# Nanobody design against the UPF0102 protein BT_2236

A loop glutamate stands out at this site on BT_2236, a UPF0102 protein from Bacteroidales. The site also spans a glutamate-bearing helix and strands that present leucine, alanine and arginine. The binder is a nanobody (VHH) of 115 residues.

Target sequence, possibly one domain of the protein: MAEHNELGKAGENAAVAYLEEHGYLIRHRNWRKGHFELDIVAAKENELVIVEVKTRSNTLFAQPEEAVDLPKIKRTVRAADAYMKLFQIDVPVRFDIITVIGENGNFRIDHIKEAFYPPLF

Starting nanobody: QVQLVESGGGLVQAGGSLRLSCAASGFTVIDYSMAWYRQAPGKEREWVAAISAGDGRTKYADSVKGRFTISRDNAKNTVYLQMNSLKPEDTAVYYCYVAVNGFYWGQGTQVTVSA

The two are predicted to dock like this:
């Protein structure tokens, strides 16, 4: 139990460090309001960037498209909408995925920009 | 109302130093991550440096690492950019930036580095 939390925390820390290294300003980590959850909320210039973090301990089964499905996309978009309304944000939103592979500080980062779009429904 | 006011720009010879200040009002600088950007004539605005909320971790664009230092003074509610070993390529308008409830930019301060 504690080991899963530690891998997840380490993966999130690596994703945050990667984003900060690439000019992203972190607004929130693990933002929650009611049923809404967002892993990382960042800003870069005039975009709000919502980042989902997927952490894996090895590369043998790393398949990025496995990480986000349509129900999860809908939940993330709803959470982002709630976030933007709460903070009165009126700029474009972008949805990214960061996959963190490894452990014990030996992380590889795969950053998929614009991994999905808000409602094409 | 959130406001950011930059100061400290000017004309300096290559190899010289300047310290930019960003005085903030309407929010507390320790509570939000803040950044410096710059824009040279005819170029896109580019990120320069950032300081994280709370613990004050700092990050820098590769072009300025080792020469520039971002810092803050919580008592003065001010963020600084210390620029050392200035090069003509550092000539730009420098902007302070924060994302609070909205996205806020200062009006910018001109830095000109002569050969």
């Amino acid at each position: 139990m504690a080991e899963h939390n530690e891998l997840g925390k380490a993966g999130e820390n690596a994703a945050v460090a990667y984003l900060e290294e690439h000019g992203y300003l972190i607004r929130h980590r693990n933002w929650r309001k009611g049923h809404f959850e967002l892993d990382i909320v960042a800003a870069k210039e005039n975009e709000l960037v919502i980042v989902e973090v997927k952490t894996r301990s090895n590369t043998l089964f790393a398949q990025p498209e496995e990480a986000v499905d349509l129900p999860k996309i809908k939940r993330t978009v709803r959470a982002a909408d709630a976030y933007m309304k709460l903070f009165q944000i009126d700029v474009p939103v972008r949805f990214d995925i960061i996959t963190v592979i490894g452990e014990n500080g030996n992380f590889r980062i795969d950053h998929i920009k614009e991994a999905f779009y808000p409602p094409l429904f | 109302q959130v406001q950011l006011v930059e100061s400290g720009g000017g004309l300096v010879q290559a190899g010289g130093s300047l310290r930019l200040s960003c005085a903030a009002s309407g929010f507390t600088v320790i509570d939000y991550s803040m950044a410096w950007y710059r824009q040279a004539p005819g170029k896109e605005r580019e990120w320069v440096a950032a300081i994280s909320a709370g613990d004050g971790r700092t990050k820098y664009a590769d072009s300025v690492k080792g020469r520039f230092t971002i810092s803050r003074d919580n008592a003065k509610n001010t963020v600084y950019l210390q620029m050392n070993s200035l090069k003509p390529e550092d000539t730009a308008v420098y902007y302070c930036y924060v994302a609070v409830n909205g996205f806020y930019w200062g009006q910018g301060t001109q830095v000109t580095v002569s050969a």

Numbering runs sequentially along each chain, without an antibody scheme. All structures and binding outcomes here are computational estimates, and none has been measured. Each candidate mutates the template, meaning the best design so far, and is compared with it.

## 1. S33N and N101G

With S33N in CDR1 and N101G in CDR3, computed binding goes down. In the template, Ser33 rests against the target's Leu25, while Asn101 only grazes the target's Arg27, Phe87, Gln88 and Ile89. The candidate cannot be placed reliably, so its contacts are unknown and neither mutation can be singled out. The starting design remains the template.

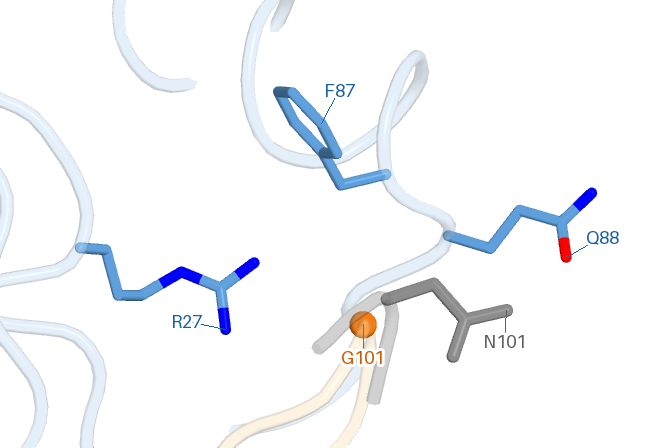
N101G near the target's Arg27, Phe87 and Gln88, with the old side chain in gray, the new one in orange and target residues in blue. Only one of the repeated predictions is pictured each time, with dashes for its possible hydrogen bonds; the text follows the consensus of the predictions, so the two can differ.

## 2. K59R

K59R, in CDR2, improves predicted binding. Like the lysine before it, Arg59 lies against the target's helix residues Glu20 and Glu21 and forms a salt bridge with Glu21. Nearby, the binder's Ser52 gains a hydrogen bond to Glu20. Arginine's broad guanidinium group pairs well with carboxylates and may settle CDR2 against this acidic helix. The candidate becomes the template.

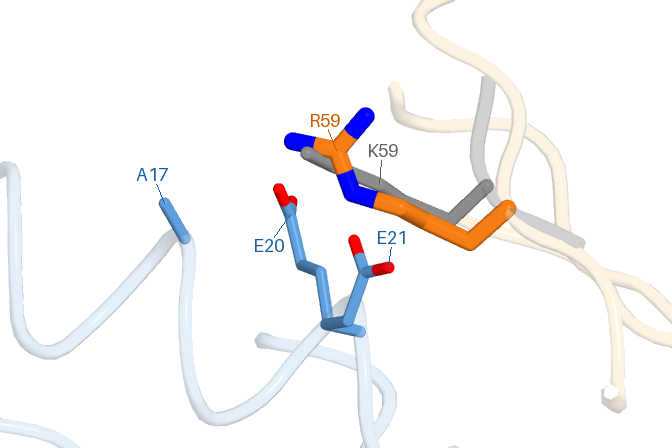
K59R beside the target's Ala17, Glu20 and Glu21.

## 3. Y97I

The CDR3 mutation Y97I scores far below the template. Tyr97 covers the target's Leu25 and the loop glutamate, Glu45, and hydrogen-bonds to the Glu45 backbone. With isoleucine, no dependable binding arrangement emerges. A short side chain that branches close to the backbone probably cannot span the same surface as the ring, and Tyr97 stays.

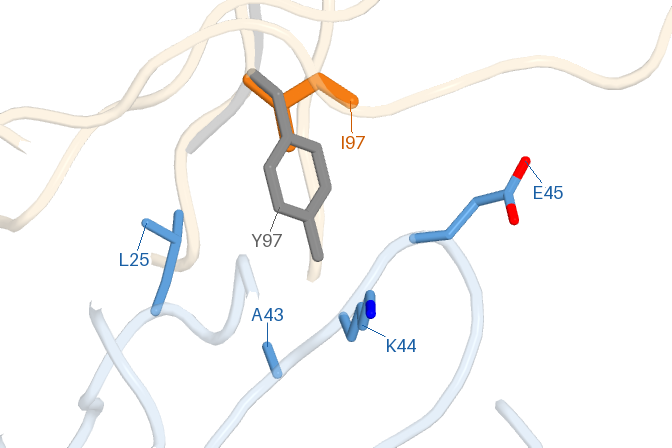
Y97I, overlaid on the earlier design's pose, with the target's Leu25, Ala43, Lys44 and Glu45.

## 4. F103H

Predicted binding is greatly reduced by F103H. Phe103, in CDR3, sits against the target's Ala43, Leu48, Ile89 and Val91, with Asn46 and Glu47 alongside. The histidine candidate has no trustworthy pose. Its smaller, more polar ring is probably a poor match for this largely nonpolar patch, and the template is unchanged.

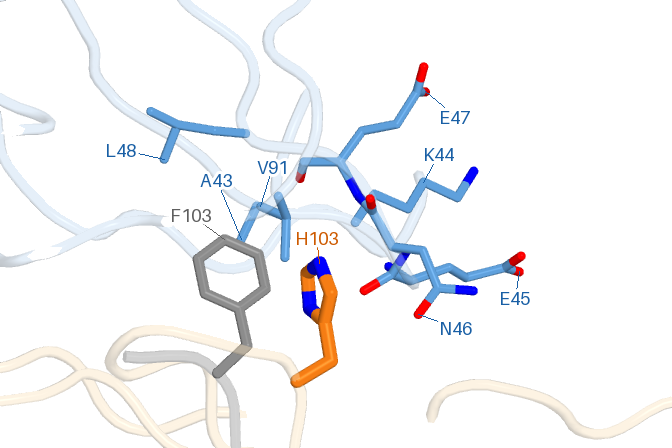
F103H with the target's Ala43 through Leu48 and Val91.

## 5. F103R

F103R is far inferior to the template by the score. Phenylalanine's contacts with the nonpolar patch give way to a complex that cannot be modelled with confidence. Although the target's Glu45 and Glu47 are close, any attraction to them seems not to repay the cost of putting a charge among hydrocarbon side chains. Phe103 is retained.

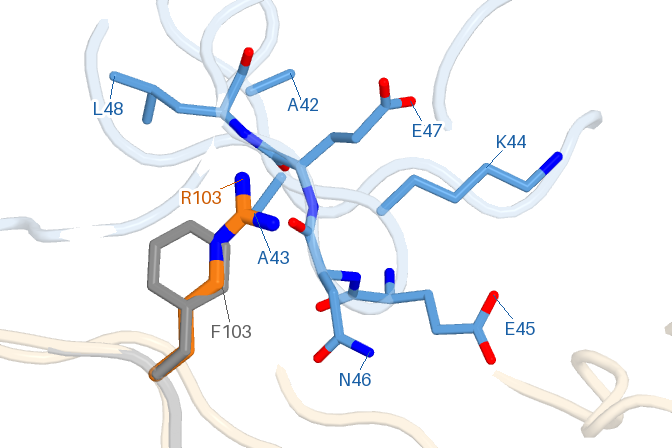
F103R, superimposed on the earlier design's pose, with the target's Ala42 through Leu48.

## 6. Y97F and V100E

Computed binding goes up when Y97F and V100E are made together in CDR3. Phe97 still covers the target's Leu25 and Glu45 but gives up tyrosine's hydrogen bond. Glu100 keeps the backbone hydrogen bond that valine made to the target's Arg27. In the framework, Arg45 now touches the target's Glu45, and Trp105 settles against its Asn46.

The tyrosine hydroxyl thus appears dispensable, though the gain cannot be assigned to either mutation alone. Both enter the template.

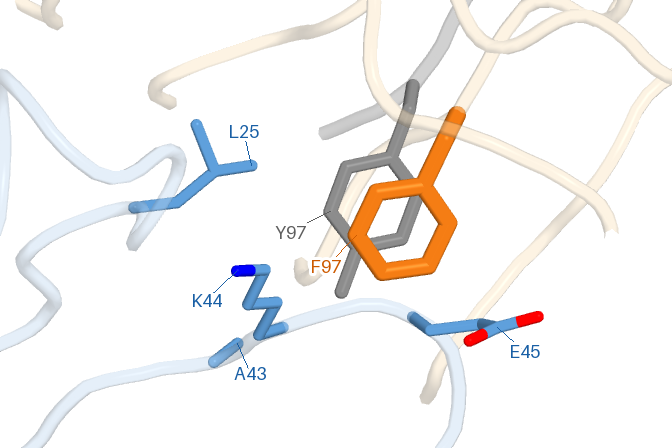
Y97F with the target's Leu25, Ala43, Lys44 and Glu45.

## 7. S52D

S52D, in CDR2, reduces predicted binding. Ser52 hydrogen-bonds to the target's Glu20, whereas aspartate places a negative charge next to that carboxylate. Trading a hydrogen bond for repulsion is the likely cause, and the mutation is dropped.

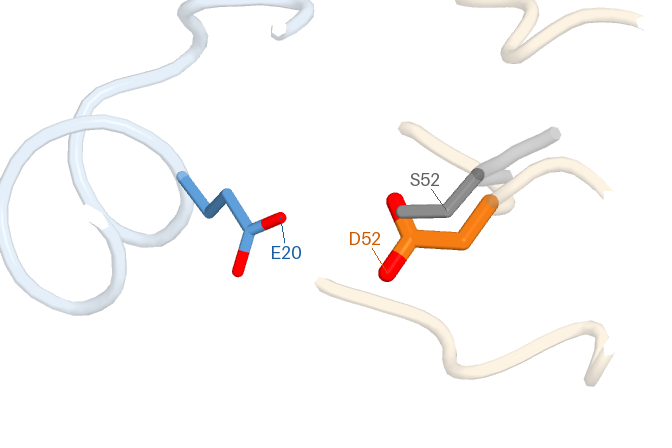
S52D next to the target's Glu20.

## 8. F103L

The F103L candidate scores below the template. Leucine still meets the target's Asn46, Glu47 and Val91, but loses the ring's contacts with Ala43, Glu45, Leu48 and Ile89. The binder's Arg45 also comes away from the target's Glu45. Nonpolar character alone seems insufficient without phenylalanine's reach, so Phe103 remains.

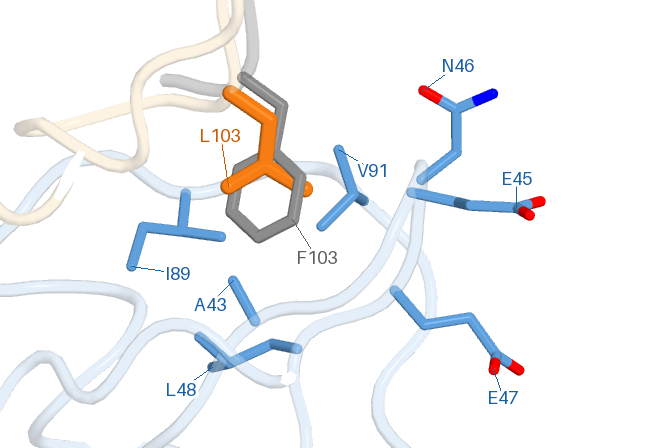
F103L among the target's Ala43, Glu45, Asn46, Glu47, Leu48, Ile89 and Val91.

## 9. E100M

With E100M, computed binding goes down. Both residues make the same backbone hydrogen bond to the target's Arg27, so the contacts do not explain the difference. A negative charge near that arginine might help, although no salt bridge is seen. The template keeps Glu100.

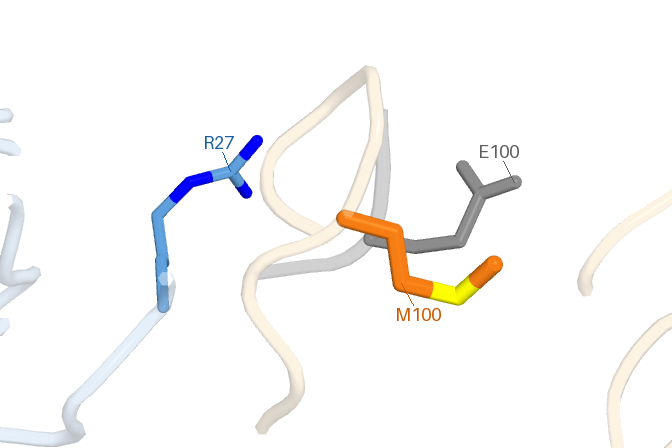
E100M beside the target's Arg27.

## 10. F97L

F97L is inferior to the template by the score. Leucine holds on to the target's Glu45 but no longer reaches Leu25. Losing that nonpolar contact plausibly accounts for the drop in this setting, and Phe97 is kept.

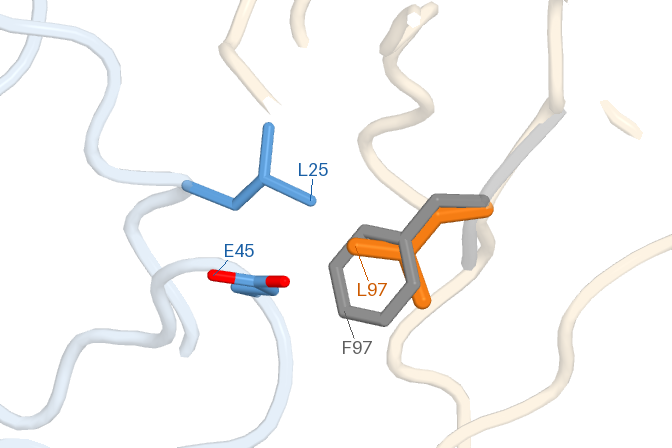
F97L with the target's Leu25 and Glu45.

## 11. R59K and F103H

Combining the reversion R59K with F103H reduces predicted binding. In the current template, Arg59 forms salt bridges with the target's Glu20 and Glu21. Lysine bridges only to Glu21, and the binder's Ser52 loses its hydrogen bond to Glu20. His103 touches the target's Ala43 and Val91 and hydrogen-bonds to the Glu45 backbone, but leaves Asn46, Glu47, Leu48 and Ile89.

Both substitutions run against earlier preferences, though their shares of this loss cannot be separated. Neither is carried forward.

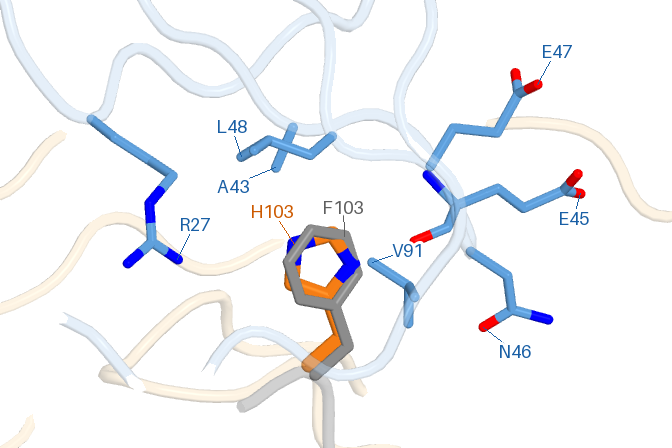
F103H with the target's Arg27, Ala43, Glu45 through Leu48, and Val91.

## 12. S52Q

The S52Q candidate scores above the template. In place of serine's hydrogen bond to the target's Glu20, glutamine lies along Glu20 and hydrogen-bonds to the backbone of Tyr24 and Ile26. The binder's Ser33 also gains a hydrogen bond to the Ile26 backbone. A longer, neutral amide apparently reaches these main-chain groups without the repulsion that aspartate brings. This candidate is the new template.

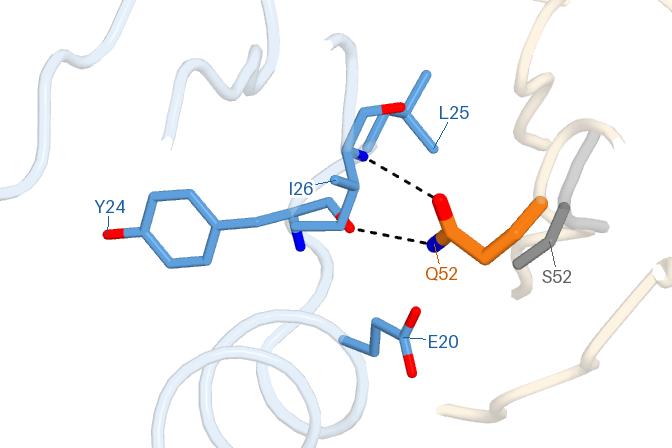
S52Q with the target's Glu20, Tyr24, Leu25 and Ile26.

## 13. S33R and R59I

Computed binding falls sharply with S33R and R59I. In the template, Ser33 touches the target's Leu25 and bonds to the Ile26 backbone, while Arg59 pairs with Glu20 and Glu21. The model finds no reliable fit for the candidate. Arginine may crowd position 33, and isoleucine cannot form salt bridges at 59, so either could be responsible. Both are discarded.

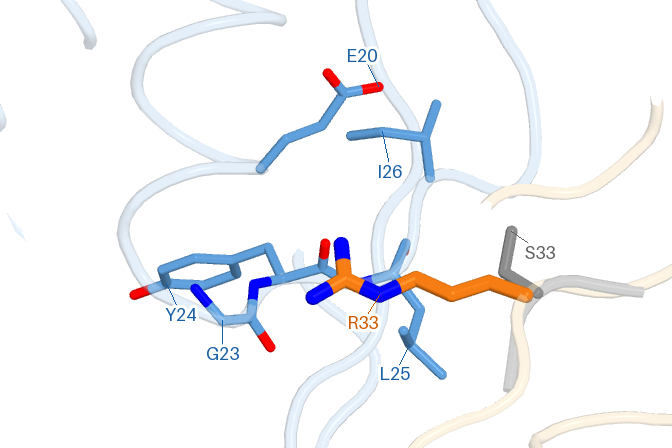
S33R, laid onto the earlier design's pose, with the target's Glu20 and Gly23 through Ile26.

## 14. F97L

On the template that now carries Gln52, F97L leaves predicted binding essentially unchanged. This time leucine touches both Leu25 and Glu45 of the target, as phenylalanine does, and the binder's Phe103 gains a contact with Glu45. Together with candidate 10, this suggests that leucine suffices when the pose lets it reach Leu25. The template stays as it is.

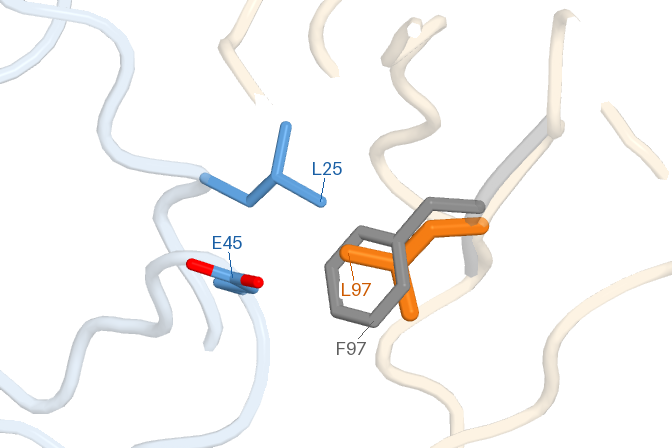
F97L alongside the target's Leu25 and Glu45.

## 15. F97W

F97W scores below the template. Tryptophan keeps the contacts with the target's Leu25 and Glu45, adds Ala43 and Lys44, and hydrogen-bonds to the Glu45 backbone. Elsewhere, however, the binder's Ser33 and Gln52 lose their backbone bonds to Ile26 and Tyr24 respectively, and its Ala35 parts from Leu25. The larger ring seems to lever CDR1 and CDR2 away from the target, and it is not adopted.

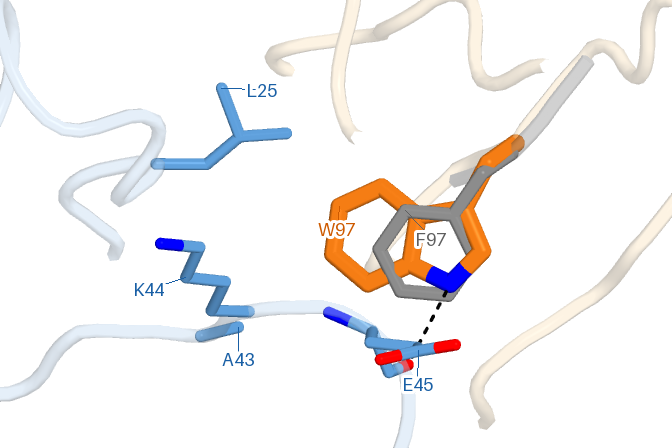
F97W with the target's Leu25, Ala43, Lys44 and Glu45.

## 16. A99F

A99F, in CDR3, is superior to the template by the score. Alanine offers only a backbone hydrogen bond to the target's Arg27. Phenylalanine instead lies against Arg27 and reaches Ala43, Leu48, Ile89 and Val91. The binder's Phe103 shifts from Ala43 toward Glu45, its Trp105 loses packing against Asn46, and its Asp62 comes near the like-charged Glu21.

Filling the nonpolar patch with another ring appears to outweigh those costs. Phe99 joins the template.

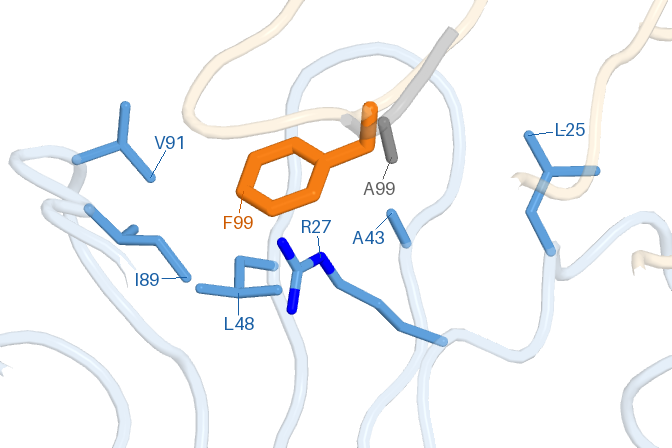
A99F among the target's Leu25, Arg27, Ala43, Leu48, Ile89 and Val91.

## 17. F99Y

Predicted binding is greatly reduced with F99Y. Tyrosine retains the contacts with the target's Arg27, Ala43, Leu48 and Ile89 but loses Val91, while the binder's Tyr32 newly touches Arg27. These modest shifts hardly account for so large a drop. One possibility is that the hydroxyl is buried in nonpolar surroundings without a hydrogen-bond partner. Phe99 stays.

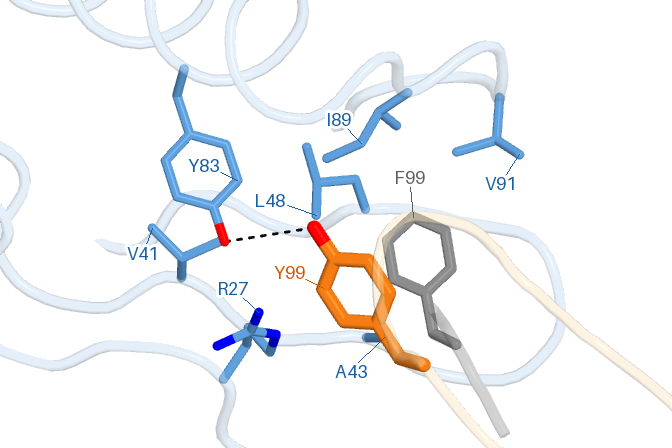
F99Y with the target's Arg27, Val41, Ala43, Leu48, Tyr83, Ile89 and Val91.

## 18. S33M and F103Y

The pair S33M and F103Y scores far below the template. Ser33 sits at the target's Leu25 and Ile26, and Phe103 against its Glu45, Asn46, Glu47 and Val91, but the candidate's placement is too uncertain to give new contacts. Extra bulk at 33 or a hydroxyl at 103 could be the cause, and neither is tested alone. The template is retained.

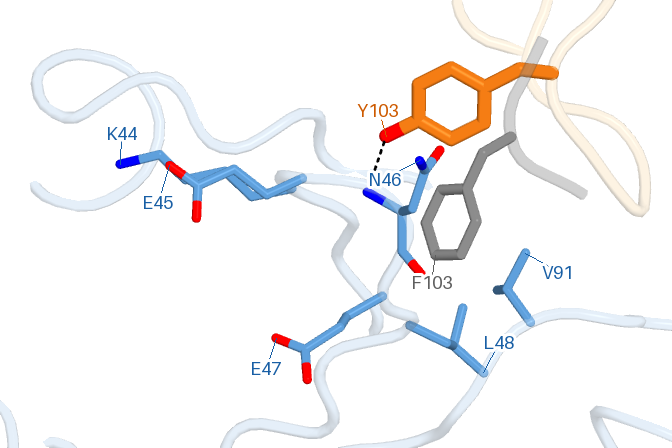
F103Y with the target's Lys44 through Leu48 and Val91.

## The final design

Candidate 16 is the best overall, carrying S52Q, K59R, Y97F, A99F and V100E. Its interface is modelled with confidence, and its predicted binding is far better than that of the starting nanobody.

Final nanobody: QVQLVESGGGLVQAGGSLRLSCAASGFTVIDYSMAWYRQAPGKEREWVAAIQAGDGRTRYADSVKGRFTISRDNAKNTVYLQMNSLKPEDTAVYYCFVFENGFYWGQGTQVTVSA

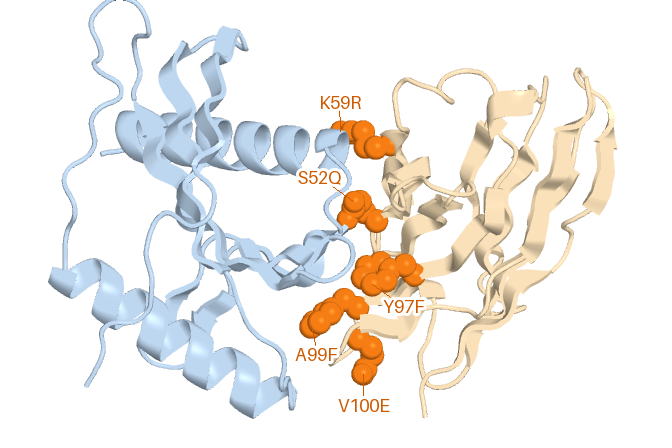
The final complex, with the target in pale blue, the binder in pale orange and the side chains that differ from the start as orange spheres.

## What the target wants from a binder

The predictions favor phenylalanines at binder positions 99 and 103. Phe99 covers the target's nonpolar patch of Ala43, Leu48, Ile89 and Val91, and Phe103 links that patch to the Glu45 loop. Position 97 does best with a moderately sized nonpolar side chain that spans the target's Leu25 and Glu45. Phenylalanine serves, and leucine matches it in one setting. The framework residues Tyr37, Arg45 and Trp105 also surround the target's Glu45, though none is varied here.

At the acidic helix, the predictions favor positive charge, with Arg59 preferred to lysine and the binder's Arg57 and Lys65 adding salt bridges to Glu20 and Glu21. Position 52 benefits from a neutral amide long enough to reach the target's backbone at Tyr24 and Ile26. Position 100 bonds to the target's Arg27 through its backbone, and glutamate outscores methionine there.

The predictions argue against a negative charge at 52, a hydroxyl at 99, isoleucine or tryptophan at 97, and smaller, polar or charged replacements at 103. Keeping the small serine at 33 is the cautious choice: every candidate with a larger residue there scores lower, although each also carries another mutation.